Biochemist: The target is the PTS HPr component phosphorylation site, from Gemmiger: MVAHLLTASRAPGSTLDTGAEDAADCVRLFWRSFIMVKQVKVSNFTEVKGIVSAAAKCYNDVGVHDMKGSIADAKSILGMMSLDYSHPVKIVCEDERDLNSVVNAIKQ

The starting nanobody, numbered sequentially, is: DVQLQESGGGLVQAGGSLRLSCAASGSVSSFWAMGWWRQAPGKEREFVARIFLGKSTKLADSVKGRFTISIDSAENTLALQMNRLKPEDTAVYYCFAITDREYWGQGTQVTVSS

Predicted structure:
Amino acid sequence: MVAHLLTASRAPGSTLDTGAEDAADCVRLFWRSFIMVKQVKVSNFTEVKGIVSAAAKCYNDVGVHDMKGSIADAKSILGMMSLDYSHPVKIVCEDERDLNSVVNAIKQ
Amino acid sequence: DVQLQESGGGLVQAGGSLRLSCAASGSVSSFWAMGWWRQAPGKEREFVARIFLGKSTKLADSVKGRFTISIDSAENTLALQMNRLKPEDTAVYYCFAITDREYWGQGTQVTVSS
Repeated sequence: MVAHLLTASRAPGSTLDTGAEDAADCVRLFWRSFIMVKQVKVSNFTEVKGIVSAAAKCYNDVGVHDMKGSIADAKSILGMMSLDYSHPVKIVCEDERDLNSVVNAIKQ
Repeated sequence: DVQLQESGGGLVQAGGSLRLSCAASGSVSSFWAMGWWRQAPGKEREFVARIFLGKSTKLADSVKGRFTISIDSAENTLALQMNRLKPEDTAVYYCFAITDREYWGQGTQVTVSS
């Protein structure tokens, strides 16, 4: 569980709101925000390729944010290979369908 | 912690142009999104523009065709180019950036005289 996944805030640099579910299964929305986030474990190269393949089919841009703060374009295999997968990563989207498509590509 | 600082505001005649800049203490490429909101006296804060992952942009209908949002990677700044300014564009303009947290600048005043 990642308690800091809440993307809503009341002031610049303030603590996160804490009403959200476990980060692995959560979709987060800022109040009036367009950004959706889900934390996922990526365990192998097949799953990385699955994410890239699914993101390539998305109309909108998809980001992946690792624990160290690096962000990759999910449509770029080279960018995705540069991330740290020793911890869960965050899939970042502006559209729920895109988020679900990419997340479902990791599941069997 | 991330700090955002706006610059480039000022007084300009209607029809004129201004370019706002937002400097970030961290890399502008490390945010999910960056953008601009504005607040006129006595009004609610209003969305102006945002850029997602340094690529896709969205602008409010009231500024489409007049304003452009961009990232300057070399200067590590977010920019808002404002053309054909109207008195209705008079407001304090705030830079924002989003990751796990939401960060806001202190604001820069833009005043458009008729």

Structural biologist: All structures here are computed, and every verdict on binding is a prediction from a modelled interface, not a measurement.

Biochemist: The first step mutates the binder's Ser29 to Leu and Ser30 to Arg in CDR1, and Arg50 to Tyr and Ser56 to His in CDR2. What happens?

Structural biologist: Predicted affinity increases, and this becomes the parent sequence. Arg50 forms a salt bridge with target Glu94, whereas Tyr50 hydrogen-bonds to it and also lies against target Phe30 and Phe34. His56 adds a hydrogen bond to Glu94 that serine lacks. Positions 29 and 30 stay peripheral as the binder repositions. Rings that donate hydrogen bonds plausibly suit this aromatic and acidic patch, though no mutation is isolated.

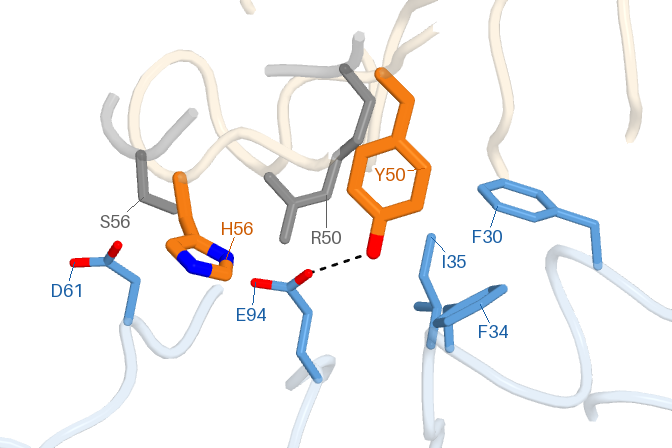
Arg50 to Tyr and Ser56 to His near target Phe30, Phe34 and Glu94, with old side chains gray, new ones orange and target residues blue. Only one of the repeated predictions is pictured each time, with dashes for its possible hydrogen bonds; only those that persist from model to model count as bonds in the text.

Biochemist: What about Arg30 to Ser, Tyr50 to Arg, Lys55 to Ser in CDR2 and Ile98 to Val in CDR3?

Structural biologist: That comes out behind in the prediction. Arg50 regains its salt bridge but leaves the target's phenylalanines, and Ser55 loses lysine's salt bridge to target Asp73. Position 98 moves from target Trp31 to Ile35. Either loss could matter.

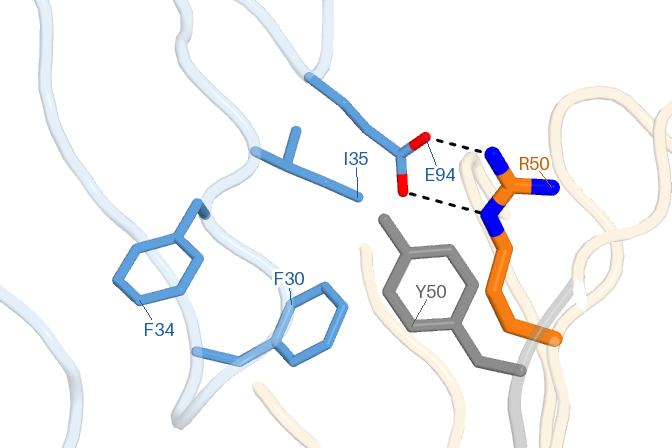
Tyr50 to Arg beside target Phe30, Phe34 and Glu94.

Biochemist: And Arg30 to Tyr, Phe31 to Trp, Tyr50 to Arg and Asp100 to Leu?

Structural biologist: Predicted affinity decreases sharply. The new CDR1 rings only graze the target, and position 50 again gives up its aromatic contacts. In CDR3, Leu100 touches target Lys90 but cannot pair with its charge as aspartate does, which probably adds to the cost.

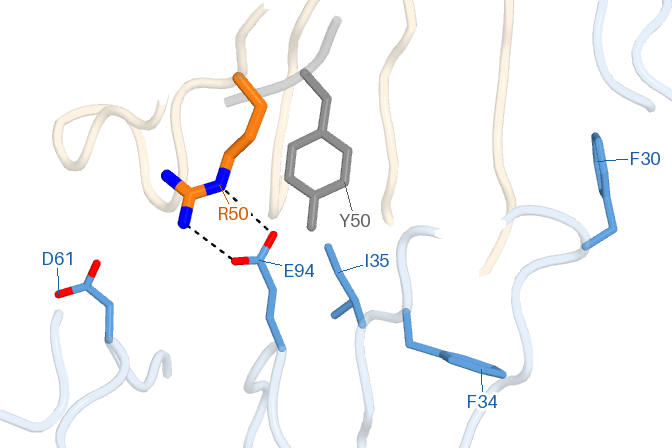
Tyr50 to Arg with target Phe30, Phe34, Asp61 and Glu94.

Biochemist: Suppose only CDR1 changes, Arg30 to Ser and Phe31 to Leu?

Structural biologist: The variant falls behind in the prediction. Both positions skim the target around Ile71 before and after, so their own contacts don't explain it. Elsewhere, the binder's framework loses touch with target Ala23 and Cys26.

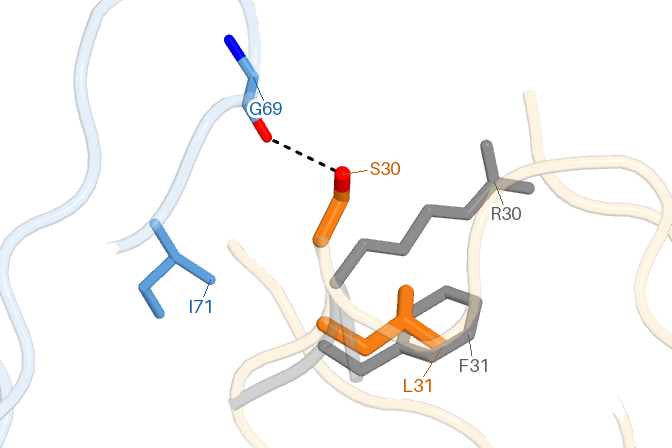
Arg30 to Ser and Phe31 to Leu near target Gly69 and Ile71.

Biochemist: How do Ile98 to Asn and Glu102 to Lys fare in CDR3?

Structural biologist: Predicted affinity decreases. Ile98 rests against target Trp31 and Glu102 against target Val27, and their replacements keep neither contact. The binder's Trp32 also parts from Trp31. Polar asparagine may be a poor partner for that broad ring.

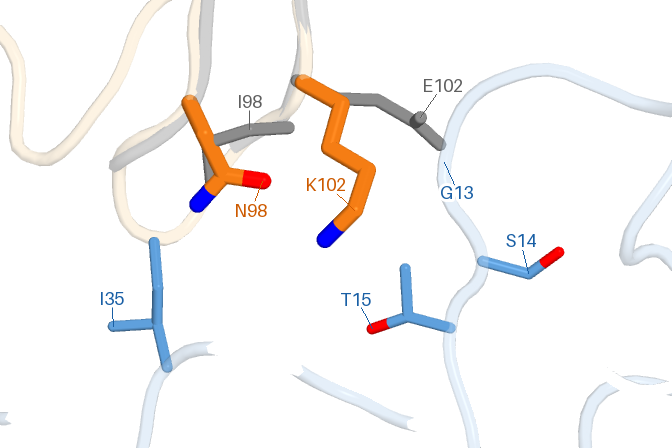
Glu102 to Lys and Ile98 to Asn near target Ser14 and Ile35, with the old binder laid onto the new pose.

Biochemist: Next come Phe31 to Met, Phe52 to Asn, Lys55 to His and His56 to Arg.

Structural biologist: They come out far behind in the prediction, with no reliable placement of the binder. In the parent sequence, Phe52 of CDR2 nestles among target Ile35, Asp61, Val92, Cys93 and Glu94. Asparagine would leave much of that surface uncovered, and the polar links from Lys55 and His56 are at risk too.

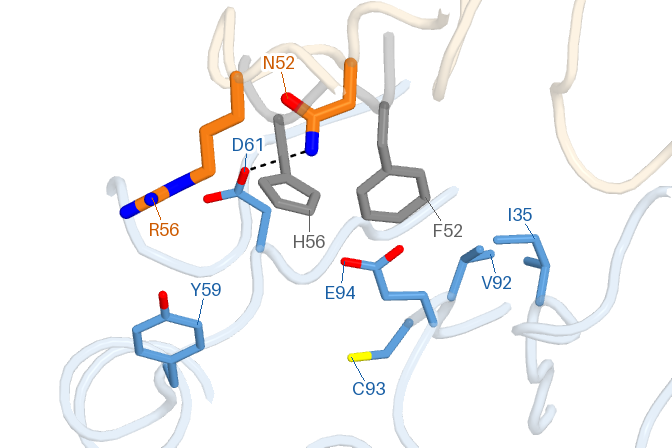
Phe52 to Asn and His56 to Arg near target Ile35, Asp61, Val92 and Glu94.

Biochemist: What of Tyr50 to Phe with Phe52 to Leu?

Structural biologist: Predicted affinity decreases steeply, and the complex cannot be modelled with confidence. Phe50 lacks the hydroxyl that bonds to target Glu94, while Leu52 lacks the flat ring that meets target Ile35 and Val92. Being hydrophobic is apparently not enough for this pair.

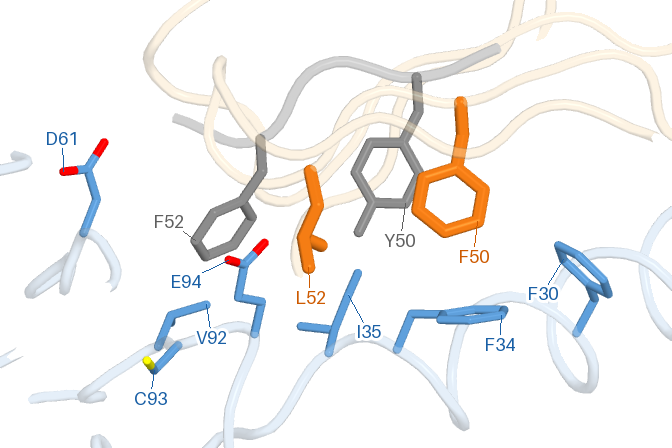
Phe52 to Leu and Tyr50 to Phe among target Phe34, Ile35, Val92 and Glu94.

Biochemist: And Ile98 to Leu with Glu102 to Arg?

Structural biologist: The prediction is about level, and the parent sequence stays. Leu98 keeps the contact with target Trp31, which the binder's Phe96 now joins, while Arg102 gives up target Val27. Compared with the Asn98 and Lys102 variant, this hints that nonpolar contact at 98 matters more than charge at 102.

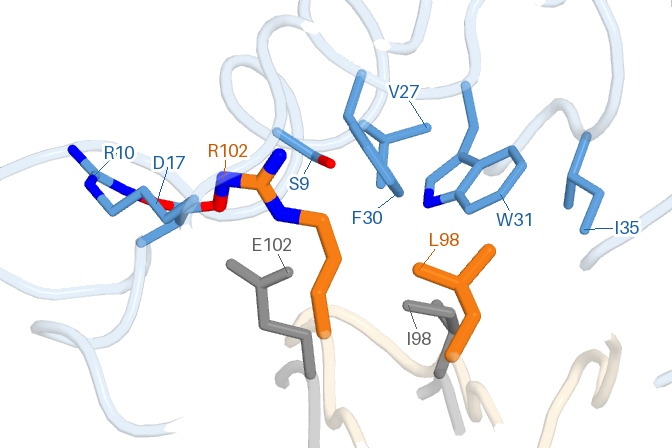
Glu102 to Arg and Ile98 to Leu near target Val27, Phe30 and Trp31.

Biochemist: What follows from Leu29 to Thr and Arg30 to Asn?

Structural biologist: Predicted affinity is essentially unchanged, so neither is kept. Old and new side chains alike only brush the target near Gly69 and Ile71. This rim seems to accept these smaller polar residues.

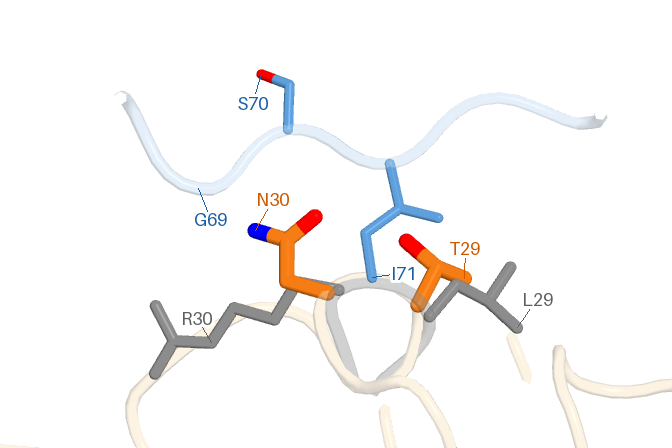
Arg30 to Asn and Leu29 to Thr beside target Gly69, Ser70 and Ile71.

Biochemist: Now take Arg30 to Ser, Phe52 to Ser, and in CDR3 Phe96 to Tyr and Thr99 to Ile.

Structural biologist: That design lands far behind in the prediction and has no dependable binding position. Serine is much too small to replace Phe52 against target Ile35 and Val92, making it a likely culprit. Thr99, which lies on target His65, also changes, so the blame may be shared.

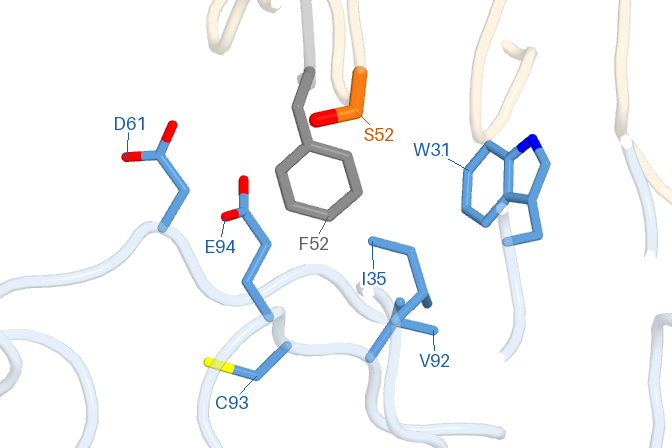
Phe52 to Ser near target Ile35, Asp61, Val92 and Glu94.

Biochemist: How about Leu53 to Val and Lys58 to Arg in CDR2, with Thr99 to Asp and Glu102 to Tyr?

Structural biologist: Predicted affinity decreases greatly, and the new contacts are too uncertain to read. In the parent sequence, Leu53 covers target Asp61 through Gly63 and Ile71, Lys58 meets target Phe34, and Thr99 meets target His65. Valine's shorter reach or a charge at 99 could disturb that fit.

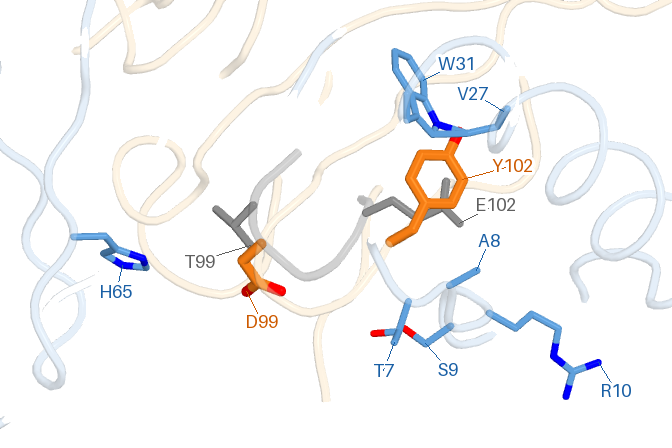
Glu102 to Tyr and Thr99 to Asp near target Val27, Trp31 and His65.

Biochemist: What do Phe52 to Tyr and Phe96 to His do?

Structural biologist: They put the design far behind in the prediction. Tyr52 hydrogen-bonds to target Glu94 but leaves Asp61, Val92 and Cys93, and the binder's Tyr50 loses its own bond to Glu94. His96, like Phe96, makes only glancing contact. The added hydroxyl may draw the ring out of its seat.

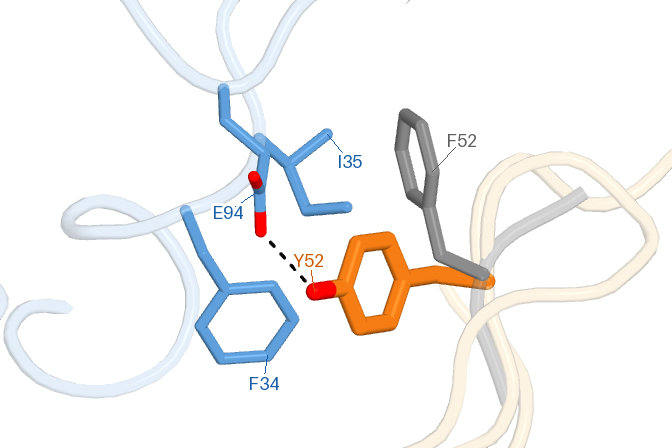
Phe52 to Tyr near target Phe34, Ile35 and Glu94, with the old binder laid onto the new pose.

Biochemist: And Tyr50 to Arg with Arg101 to Asp in CDR3?

Structural biologist: There is a large decrease in predicted affinity. Arg50 again keeps target Glu94 but abandons Phe30 and Phe34. Neither residue at 101 holds a steady contact, which points toward position 50, although the charge reversal could act indirectly.

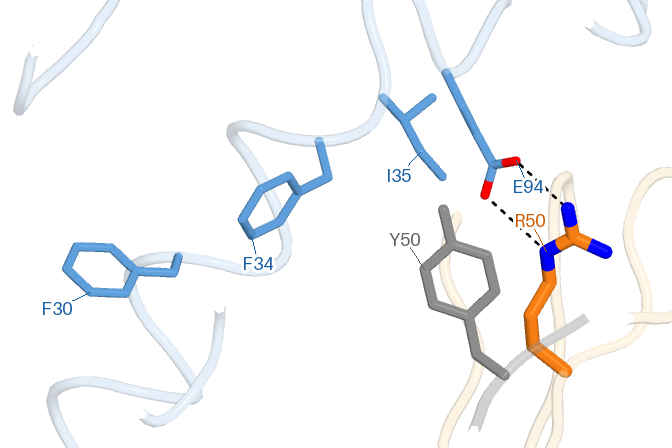
Tyr50 to Arg facing target Phe30, Phe34 and Glu94.

Biochemist: Then Arg30 to Val with Arg101 to Ser?

Structural biologist: This pair comes out behind in the prediction. Val30 skims the same target rim as arginine, and position 101 remains unengaged. The binder shifts, but the contacts offer no clear reason for the loss.

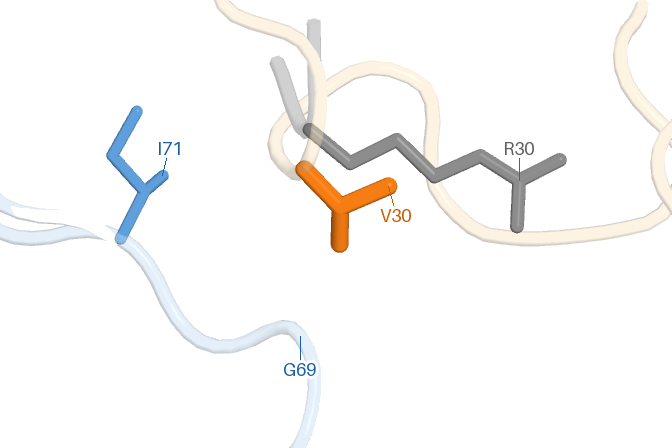
Arg30 to Val beside target Gly69 and Ile71.

Biochemist: What about Phe31 to Ser and Leu53 to Phe?

Structural biologist: Predicted affinity decreases markedly. Phe53 reaches target Val92 but lets go of Asp61 and Val62, and the binder's Thr99 comes away from target His65. The ring may be too bulky for leucine's place. Ser31 stays marginal, though losing Phe31 could affect the loop's shape.

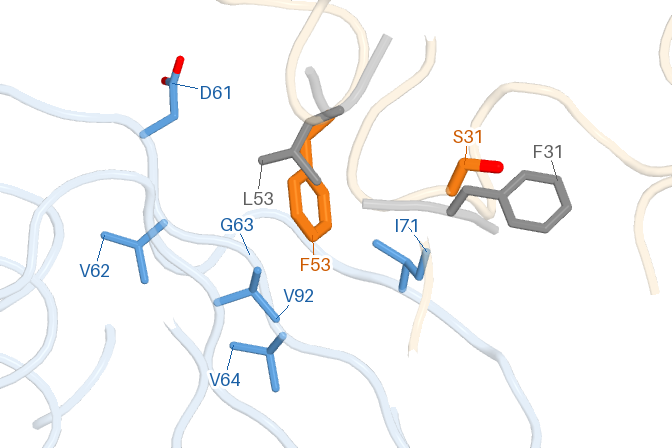
Leu53 to Phe and Phe31 to Ser near target Asp61, Val62, Ile71 and Val92.

Biochemist: And Arg30 to Asn with Tyr50 to His?

Structural biologist: This comes out ahead in the prediction and becomes the parent sequence. His50 keeps the hydrogen bond to target Glu94 and the contact with Phe34, but releases Phe30. As the binder resettles, its Ile98 takes up target Phe30 and its Glu102 reaches target Leu29. Asn30 remains peripheral and made little difference alongside Thr29, so I infer that the smaller ring helps by letting CDR3 fit closer.

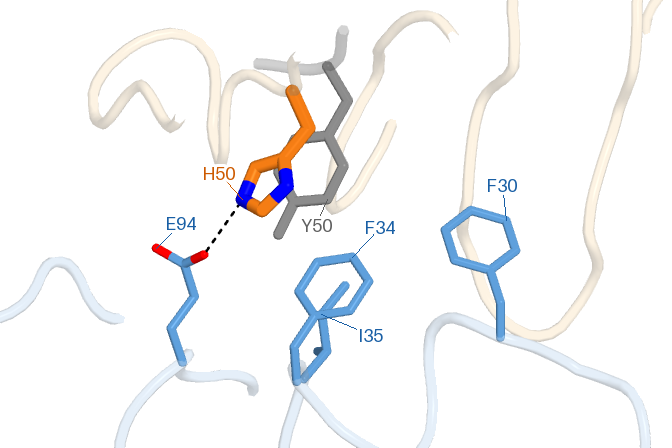
Tyr50 to His beside target Phe30, Phe34 and Glu94.

Biochemist: From there, how do Trp32 to Gln, Leu53 to Ser, Phe96 to Met and Asp100 to Glu fare?

Structural biologist: Predicted affinity decreases drastically, with no trustworthy arrangement of the complex. Trp32 in CDR1 spans target Trp31, Ile35, Val37 and Val92 and hydrogen-bonds to His65. Glutamine cannot supply that surface, and Ser53 removes more nonpolar bulk. Phe96's contact with target Phe30 and Asp100's salt bridge may suffer as well.

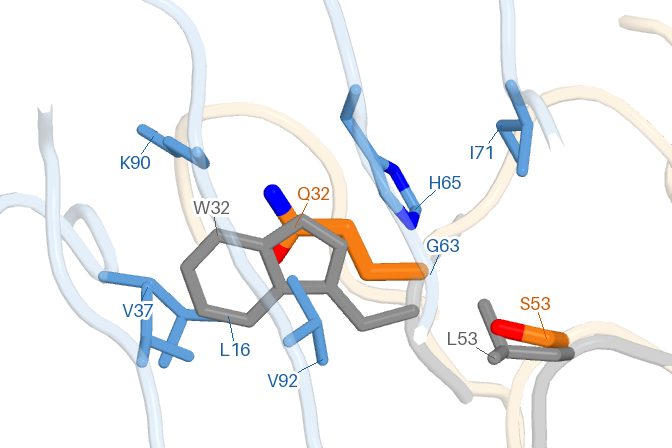
Trp32 to Gln and Leu53 to Ser near target Val37, Gly63, His65 and Val92.

Biochemist: And Leu29 to Phe, Trp32 to Tyr, Ile98 to Arg and Asp100 to Leu?

Structural biologist: The result is far behind in the prediction, again without a credible docking position. Tyrosine is smaller than tryptophan, Arg98 brings charge to where isoleucine meets target Phe30 and Trp31, and Leu100 cannot form the salt bridge to target Lys90. Any of these might contribute.

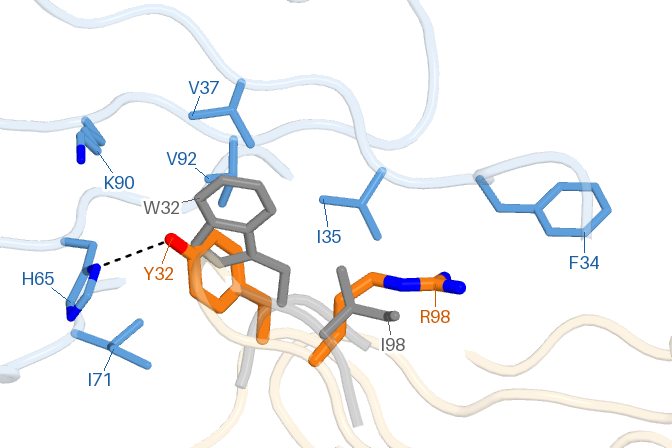
Trp32 to Tyr and Ile98 to Arg near target Ile35, Val37, His65 and Val92.

Biochemist: Which design is best overall?

Structural biologist: The one carrying Leu29, Asn30, His50 and His56. It comes out far ahead of the start in the prediction, with a confidently modelled interface: DVQLQESGGGLVQAGGSLRLSCAASGSVLNFWAMGWWRQAPGKEREFVAHIFLGKHTKLADSVKGRFTISIDSAENTLALQMNRLKPEDTAVYYCFAITDREYWGQGTQVTVSS

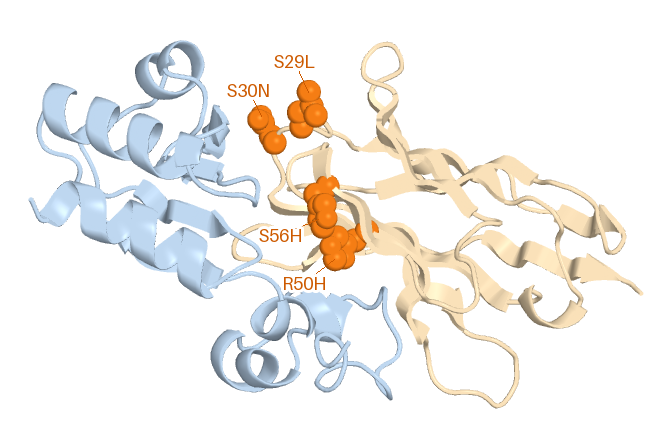
The final complex, with the target pale blue, the binder pale orange and side chains that differ from the start as orange spheres.

Biochemist: So what does this target want from a binder?

Structural biologist: The predictions favor a hydrophobic center, with the binder's Trp32 and Phe52 against target Ile35 and Val92, and Leu53 along target Asp61 through Gly63. Every variant replacing one of these falls far behind, though always alongside other mutations. Positions 50 and 56 suit rings that hydrogen-bond to target Glu94, with histidine at both in the best design.

Around that center, they favor isoleucine or leucine at 98 against target Trp31, Lys55 paired with target Asp73, and Asp100 paired with target Lys90. Binder positions 29 and 30 accept some variation. The changes to avoid are arginine at 50 despite its salt bridge, polar or charged residues at 98, and resizing the central side chains, even by adding a hydroxyl to Phe52.